# Mutating a minibinder against a ketosteroid isomerase-like protein

The starting design is a 67-residue minibinder that lays two helices and a short tail against its target, a ketosteroid isomerase-like protein from Pseudoxanthomonas. Every structure and effect on binding described here comes from computation rather than experiment.

Target sequence: MKVRPLLLGLSLCVTSTATFAADDDATLRALAQSVLDAQIRFDVPALDRVLASDYVEVSPVGDVDTRDEVLGFYAPQAREQMLTKGVEPVSASLGEPQVHVDGDHARLIALNTAKLRIQGAEQQKQLRTVFEFRRDGGHWKLASATYVPYRAKP

Starting binder: DDDDDDAVMRRILRAFMREYRRLRAERERRRAAGDDSEAAAELDELIESLENAIALLRFYLEPVVPQ

Predicted starting complex, target first:
Amino acid sequence: MKVRPLLLGLSLCVTSTATFAADDDATLRALAQSVLDAQIRFDVPALDRVLASDYVEVSPVGDVDTRDEVLGFYAPQAREQMLTKGVEPVSASLGEPQVHVDGDHARLIALNTAKLRIQGAEQQKQLRTVFEFRRDGGHWKLASATYVPYRAKP
Amino acid sequence: DDDDDDAVMRRILRAFMREYRRLRAERERRRAAGDDSEAAAELDELIESLENAIALLRFYLEPVVPQ
């Protein structure tokens, strides 16, 4: 028994393929959130896919870390050490992201709010976060990240 | 208050640093004795895991600003 192809997706497929380039702003916001999610999950394969080959990171304490050093931070054994001492990353989110796109380069600035469980108590740590993206081979990659401590006054 | 929020993290970081220094000293004793056994290699892996965990703790620990 064969069913006839009626109106299934023909016009929609044409419009979809012609415009599947997502709004760069929305794509970059989603990419930035996926970086935070991968950091929280210690998902090294996800980080490896999104970090540019020349990625560098400036930590909140002023260290400049290379791509390989950053990937090493999230090794499963490092997560085990943190959990053993009662430190569990829970979630992270970006507040008020401001995105600027200039050709194959983009910058996202946001307030990164990380939730951690520290010896049973939930705490929040906030970092002003600057992500610089570069489009490599048609795909956005994270080329650098800079994290600055942020503390709201009591 | 605000200083109390960071005190737990600083205490955890100090505990990590103390363990790290102890293991580094043990590794140096084994190296000086020519010990390249499987136990020495396992010690290297443990030290590396501590180095990576310390880096992540410092990521979340804010610098203390002098008054």
């Amino acid at each position: 028994m064969k069913v006839r192809p009626l109106l299934l997706g023909l016009s929609l497929c044409v419009t979809s393929t012609a415009t599947f380039a997502a709004d760069d702003d929305a794509t970059l916001r989603a990419l930035a959130q996926s970086v935070l999610d991968a950091q929280i999950r210690f998902d090294v394969p996800a980080l490896d896919r999104v970090l540019a080959s020349d990625y560098v990171e400036v930590s909140p304490v002023g260290d400049v870390d290379t791509r390989d050093e950053v990937l090493g931070f999230y090794a499963p054994q490092a997560r085990e050490q943190m959990l053993t001492k009662g430190v569990e990353p829970v979630s992270a989110s970006l507040g008020e992201p401001q995105v600027h796109v200039d050709g194959d380069h983009a910058r996202l600035i946001a307030l990164n709010t990380a939730k951690l469980r520290i010896q049973g108590a939930e705490q929040q740590k906030q970092l002003r976060t600057v992500f610089e993206f570069r489009r490599d081979g048609g795909h956005w990659k994270l080329a650098s990240a800079t994290y600055v401590p942020y503390r709201a006054k009591p | 208050d605000d200083d109390d929020d960071d005190a737990v993290m600083r205490r955890i970081l100090r505990a990590f640093m103390r363990e790290y220094r102890r293991l580094r000293a043990e590794r140096e004793r084994r190296r000086a004795a020519g010990d390249d056994s499987e136990a020495a290699a396992e010690l290297d892996e443990l030290i590396e895991s501590l180095e990576n965990a310390i880096a992540l703790l410092r990521f979340y620990l804010e610098p203390v600003v002098p008054q």

On the binder's first helix, M9, I12 and F16 rest against a target surface formed by Q81, K85, V87, I118 and Q119. On either side, binder D6 and E19 form salt bridges with target K125 and K85, respectively.

On the second helix, L56 nestles among target F42, F73, Y74 and M82, while F59 meets target P60, L127 and Y147, and Y60 covers target A114, L116 and K125. Binder S49, N52 and R58 add polar links, and the tail reaches target P149 and R151. This design is the first incumbent, the best so far, on which mutations are made and judged.

## Round 1: N52→E + R58→Y

The N52→E + R58→Y variant's predicted affinity is far lower than the incumbent's. In the incumbent, N52 lies against target G72 and F73 and hydrogen-bonds to the G72 backbone, while R58 touches target V61 and pairs with D63. The variant cannot be placed reliably, so its contacts are unknown.

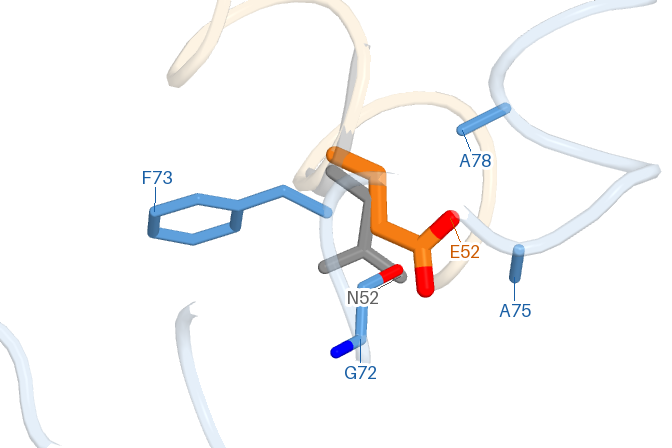
N52→E near target G72 and F73, with the variant overlaid on the earlier pose (old side chain gray, new orange, target residues blue). Only one of the repeated predictions is pictured each time, with dashes for its possible hydrogen bonds; only those that persist from model to model count as bonds in the text.

## Round 2: D6→N + M9→L

Carrying D6→N + M9→L, the binder is predicted to bind better, and it becomes the incumbent. The salt bridge to target K125 becomes a hydrogen bond, and L9 takes over methionine's place on target I118. Elsewhere, binder D2 now reaches target R151, and binder V8 reaches target Q119. The less flexible leucine may help seat the helix, but neither mutation is tested alone.

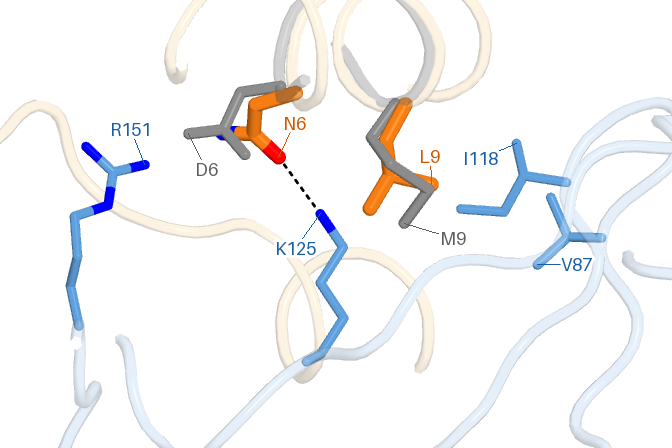
D6→N + M9→L, with target V87, I118, K125 and R151.

## Round 3: I12→E

With I12→E in place, the binder is expected to engage the target far less readily. Isoleucine sits against target K85, V87 and Q119. Glutamate contacts V87, I118 and Q119, even hydrogen-bonding to the last, while binder V8 loses Q119. The new bond probably cannot repay the cost of putting a charge beside hydrophobic side chains.

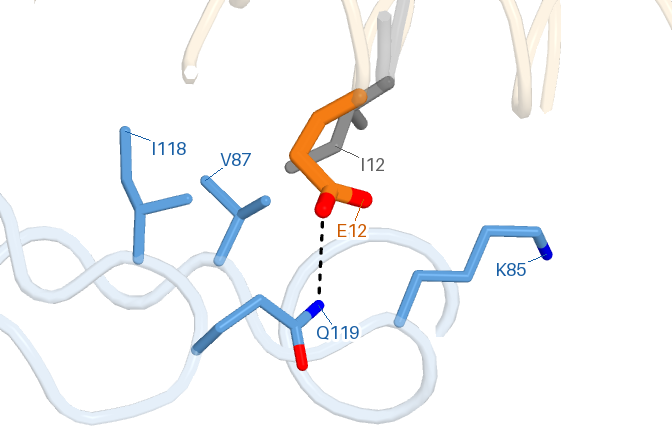
I12→E among target K85, V87, I118 and Q119.

## Round 4: V64→S

The V64→S variant's computed affinity is about that of the incumbent, which stays. Neither side chain holds a lasting contact from this tail position, which may explain the indifference, although binder D2 slips off target R151.

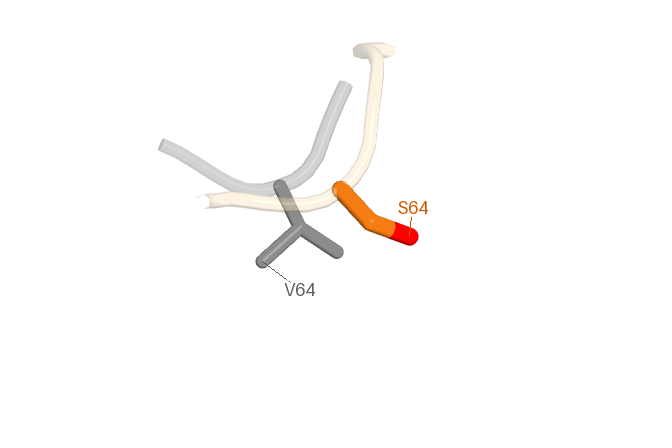
V64→S, with no target residue near enough to draw.

## Round 5: I12→K + L46→M

Carrying I12→K + L46→M, the binder binds worse than the incumbent in the model. It adopts another pose, in which K12 gives up isoleucine's packing and M46 loses leucine's glancing contact with target Q81. Lysine may be unwelcome beside target K85, but the two mutations' effects cannot be separated.

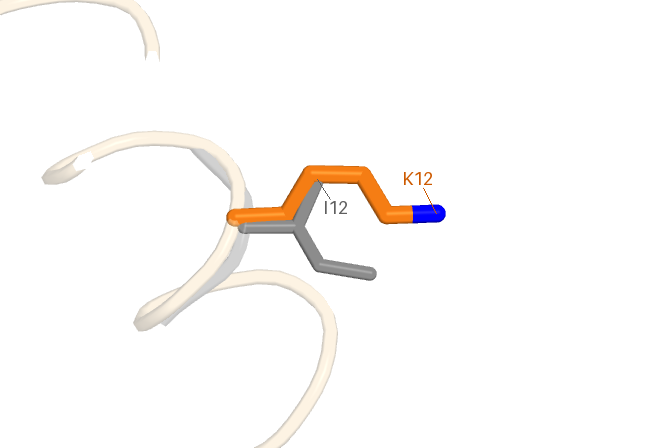
I12→K, with the old binder overlaid on the new pose and no target residue near enough to draw.

## Round 6: Y60→Q

After Y60→Q, the binder is predicted to bind far less readily. The incumbent's tyrosine lies against target L116 and K125, whereas glutamine only grazes K125, and the pose changes. The broad aromatic ring appears to provide an anchor that a smaller, polar side chain cannot.

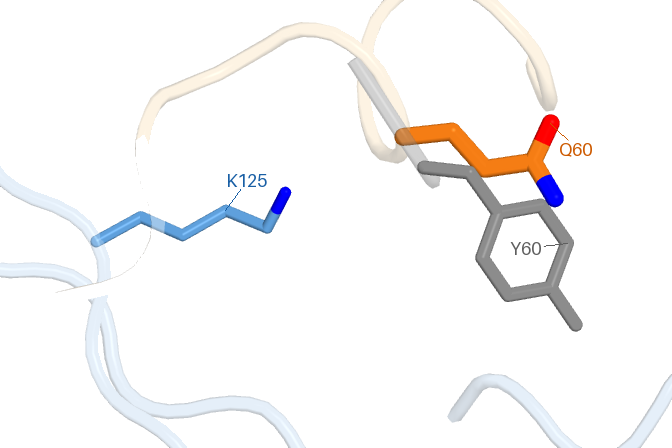
Y60→Q beside target K125, with the old binder overlaid on the new pose.

## Round 7: V65→G

Predicted affinity for the V65→G variant is roughly unchanged, and the mutation is set aside. Valine has no persistent partner here and glycine merely brushes target R151, so there seems to be little to lose or gain.

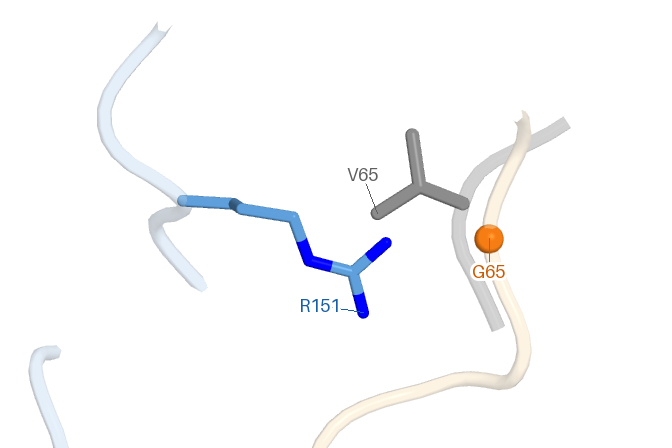
V65→G near target R151.

## Round 8: N6→Q + A55→S

Carrying N6→Q + A55→S, the binder is expected to bind much like the incumbent, which remains. Q6 trades the hydrogen bond to target K125 for faint contact with K125 and R151, and binder V8 leaves target Q119. Serine rests on target F73 just as alanine does. The hydrogen bond at position 6 looks dispensable.

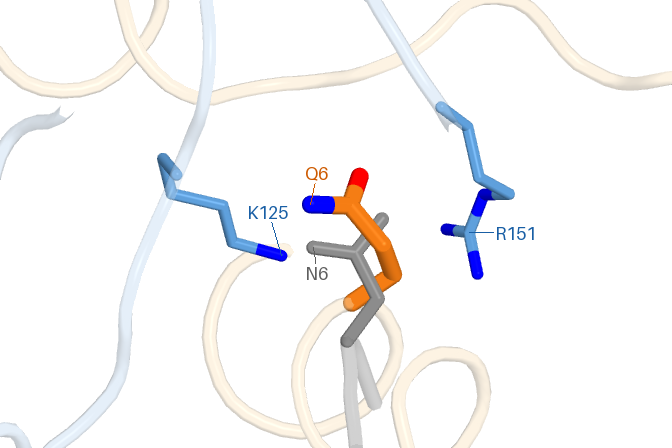
N6→Q near target K125 and R151.

## Round 9: E62→S + P63→R

Given E62→S + P63→R, the modelled binder engages the target far less readily. The tail loses both E62's salt bridge to target R151 and P63's contact with target P149. In an altered pose, S62 meets target P60, while R63 hydrogen-bonds to target Q39 and lies along L116 and K125. These new contacts apparently fail to replace the charge pair, proline's rigid fit, or both.

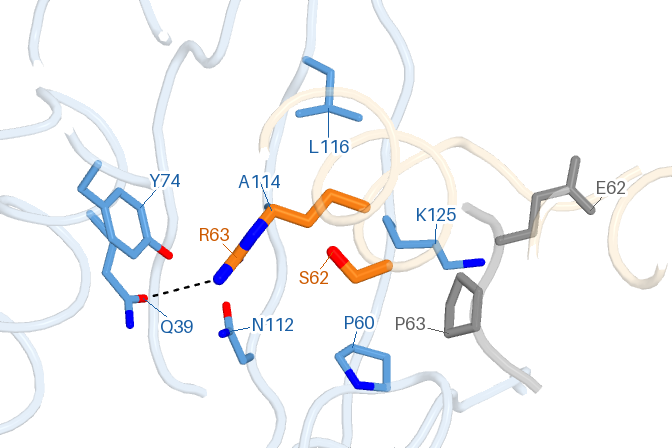
E62→S + P63→R with target Q39, P60, L116 and K125, the old binder overlaid on the new pose.

## Round 10: D2→R

The D2→R variant's computed affinity roughly matches the incumbent's, so D2 stays. Arginine keeps the contact with target R151 and adds a hydrogen bond to the backbone of target Y150. Helix ends often fray, which may make a bond here worth little.

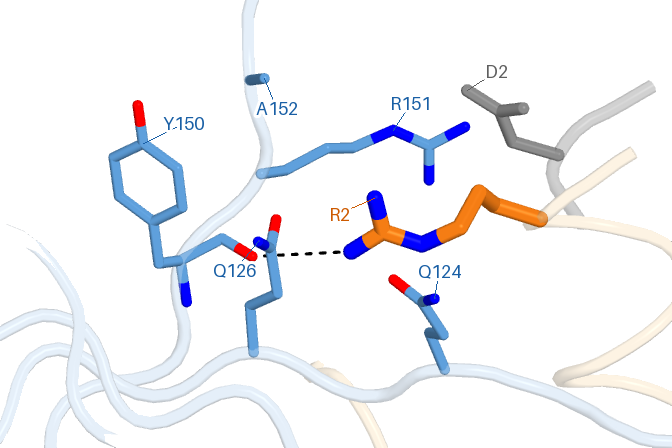
D2→R near target Y150 and R151.

## Round 11: L46→F

Carrying L46→F, the binder is predicted to bind about as well as before, and leucine is retained. The ring makes fuller contact with target Q81, but binder D2 and V8 lose target R151 and Q119. The gain and losses may cancel.

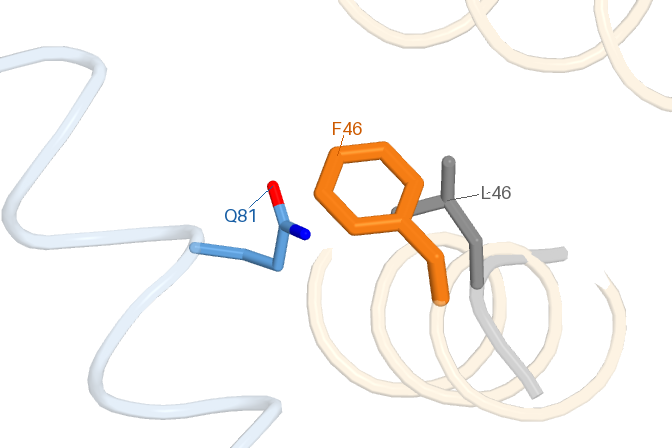
L46→F beside target Q81.

## Round 12: N52→M + R58→H

With N52→M + R58→H, the binder is computed to bind far less readily. M52 still covers target G72 and F73, and H58 still touches target V61, but the backbone hydrogen bond and the salt bridge to target D63 are gone. Binder D2 and V8 also lose their contacts. Packing alone at these two positions seems insufficient.

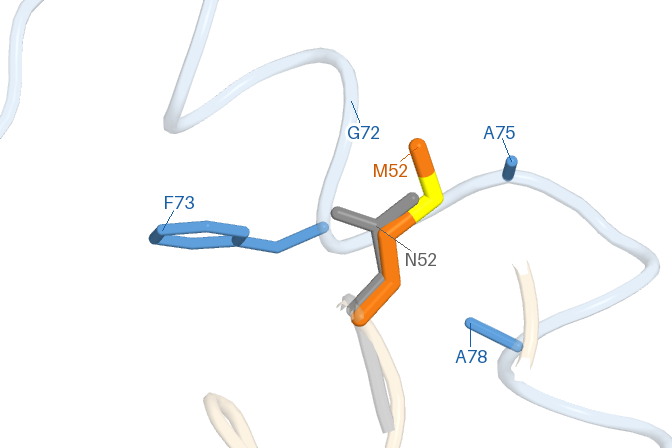
N52→M with target G72, F73, A75 and A78.

## Round 13: I12→L + E19→Q

The I12→L + E19→Q variant's predicted affinity falls far below the incumbent's. L12 keeps target Q119 but loses K85 and V87, while Q19 reduces the salt bridge with target K85 to a hydrogen bond. The contacts of binder D2 and V8 disappear too. Leucine's different branching, the missing charge or both could be responsible.

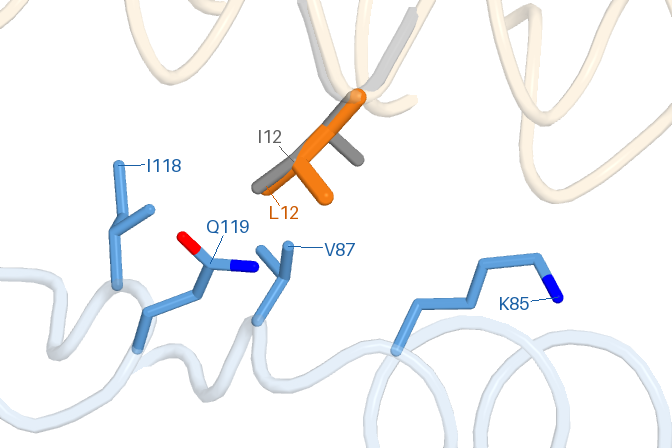
I12→L among target K85, V87, I118 and Q119.

## Round 14: R58→E

Carrying R58→E, the binder is modelled to bind about like the incumbent, which keeps its place. Glutamate still leans on target V61 but puts a negative charge near target D63, and binder D2 and N6 lose their links to target R151 and K125. The contacts do not explain this tolerance. It does suggest that the salt bridge is expendable, and that losing N52 may be the greater problem in rounds 1 and 12.

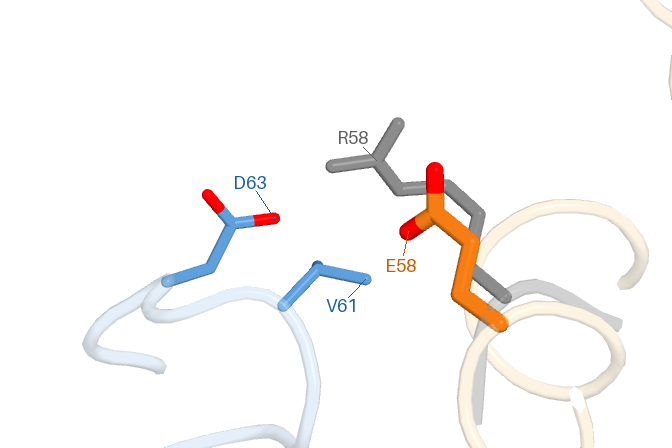
R58→E beside target V61 and D63.

## Round 15: L57→T

After L57→T, the binder is predicted to bind more readily, and it becomes the incumbent. Leucine presses on target V87, whereas threonine only skims target M82. Meanwhile, binder A15 and A53 settle onto target K85 and Q81, although binder D2 and N6 let go of target R151 and K125. The smaller side chain plausibly lets both helices sit closer to the target's helix.

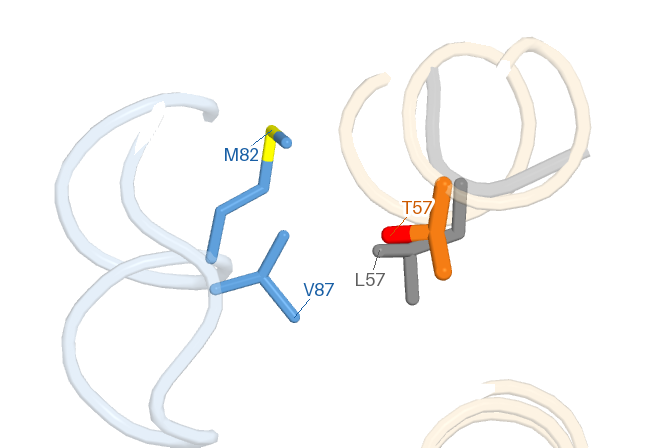
L57→T near target M82 and V87.

## Round 16: I12→M + F59→S

The I12→M + F59→S variant's expected affinity is far lower than the new incumbent's. No dependable pose emerges. Serine removes the ring that lies on target P60, L127 and Y147, and methionine reshapes the side chain facing target K85, V87 and Q119. Either change could account for the drop.

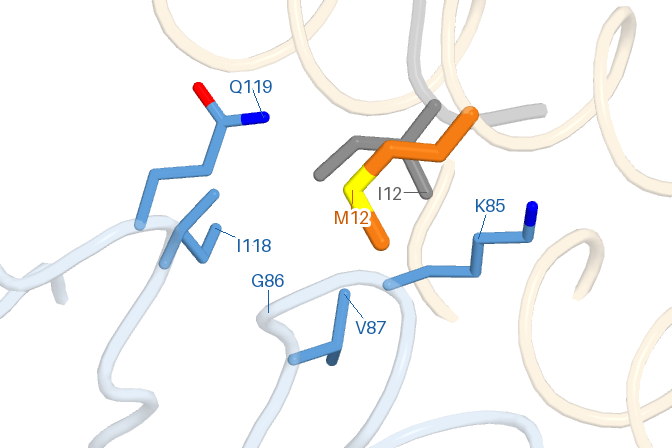
I12→M with target K85, V87, I118 and Q119.

## The final design

The best design carries D6→N + M9→L + L57→T and is predicted to bind far better than the start, with a confidently modelled interface.

Final binder: DDDDDNAVLRRILRAFMREYRRLRAERERRRAAGDDSEAAAELDELIESLENAIALTRFYLEPVVPQ

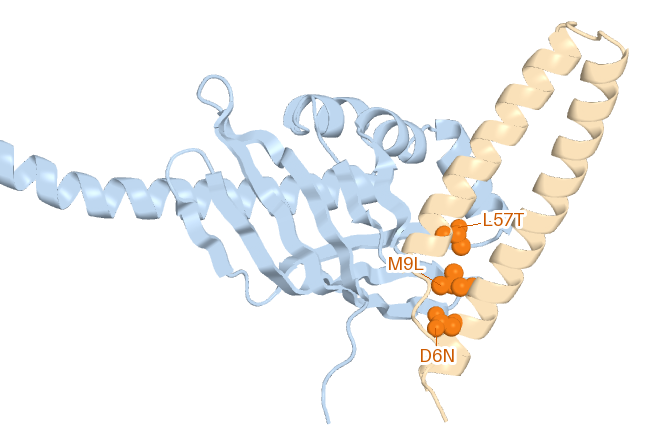
The final complex, with the target pale blue, the binder pale orange and side chains that differ from the start as orange spheres.

## What this target wants from a binder

The predictions favor a hydrophobic core built on binder I12, L56, F59 and Y60. Single mutations argue most directly for keeping the aromatic ring at 60 and avoiding a charge at 12, and every variant that replaces I12 fares worse. Support for F59 comes from a paired mutation, and for L56 and F16 from contacts alone.

Around that core, the models favor N52 hydrogen-bonded to the backbone of target G72, an acidic residue at 19 facing target K85, and an intact E62 and P63 in the tail, all inferred from paired mutations. They prefer the smaller threonine to leucine at 57, and N6 together with L9.

Binder positions 2, 46, 55, 58, 64 and 65 each tolerate a substitution without predicted gain. The main thing to avoid is trading well-fitted packing for new polar contacts, since an added hydrogen bond does not by itself bring better predicted binding.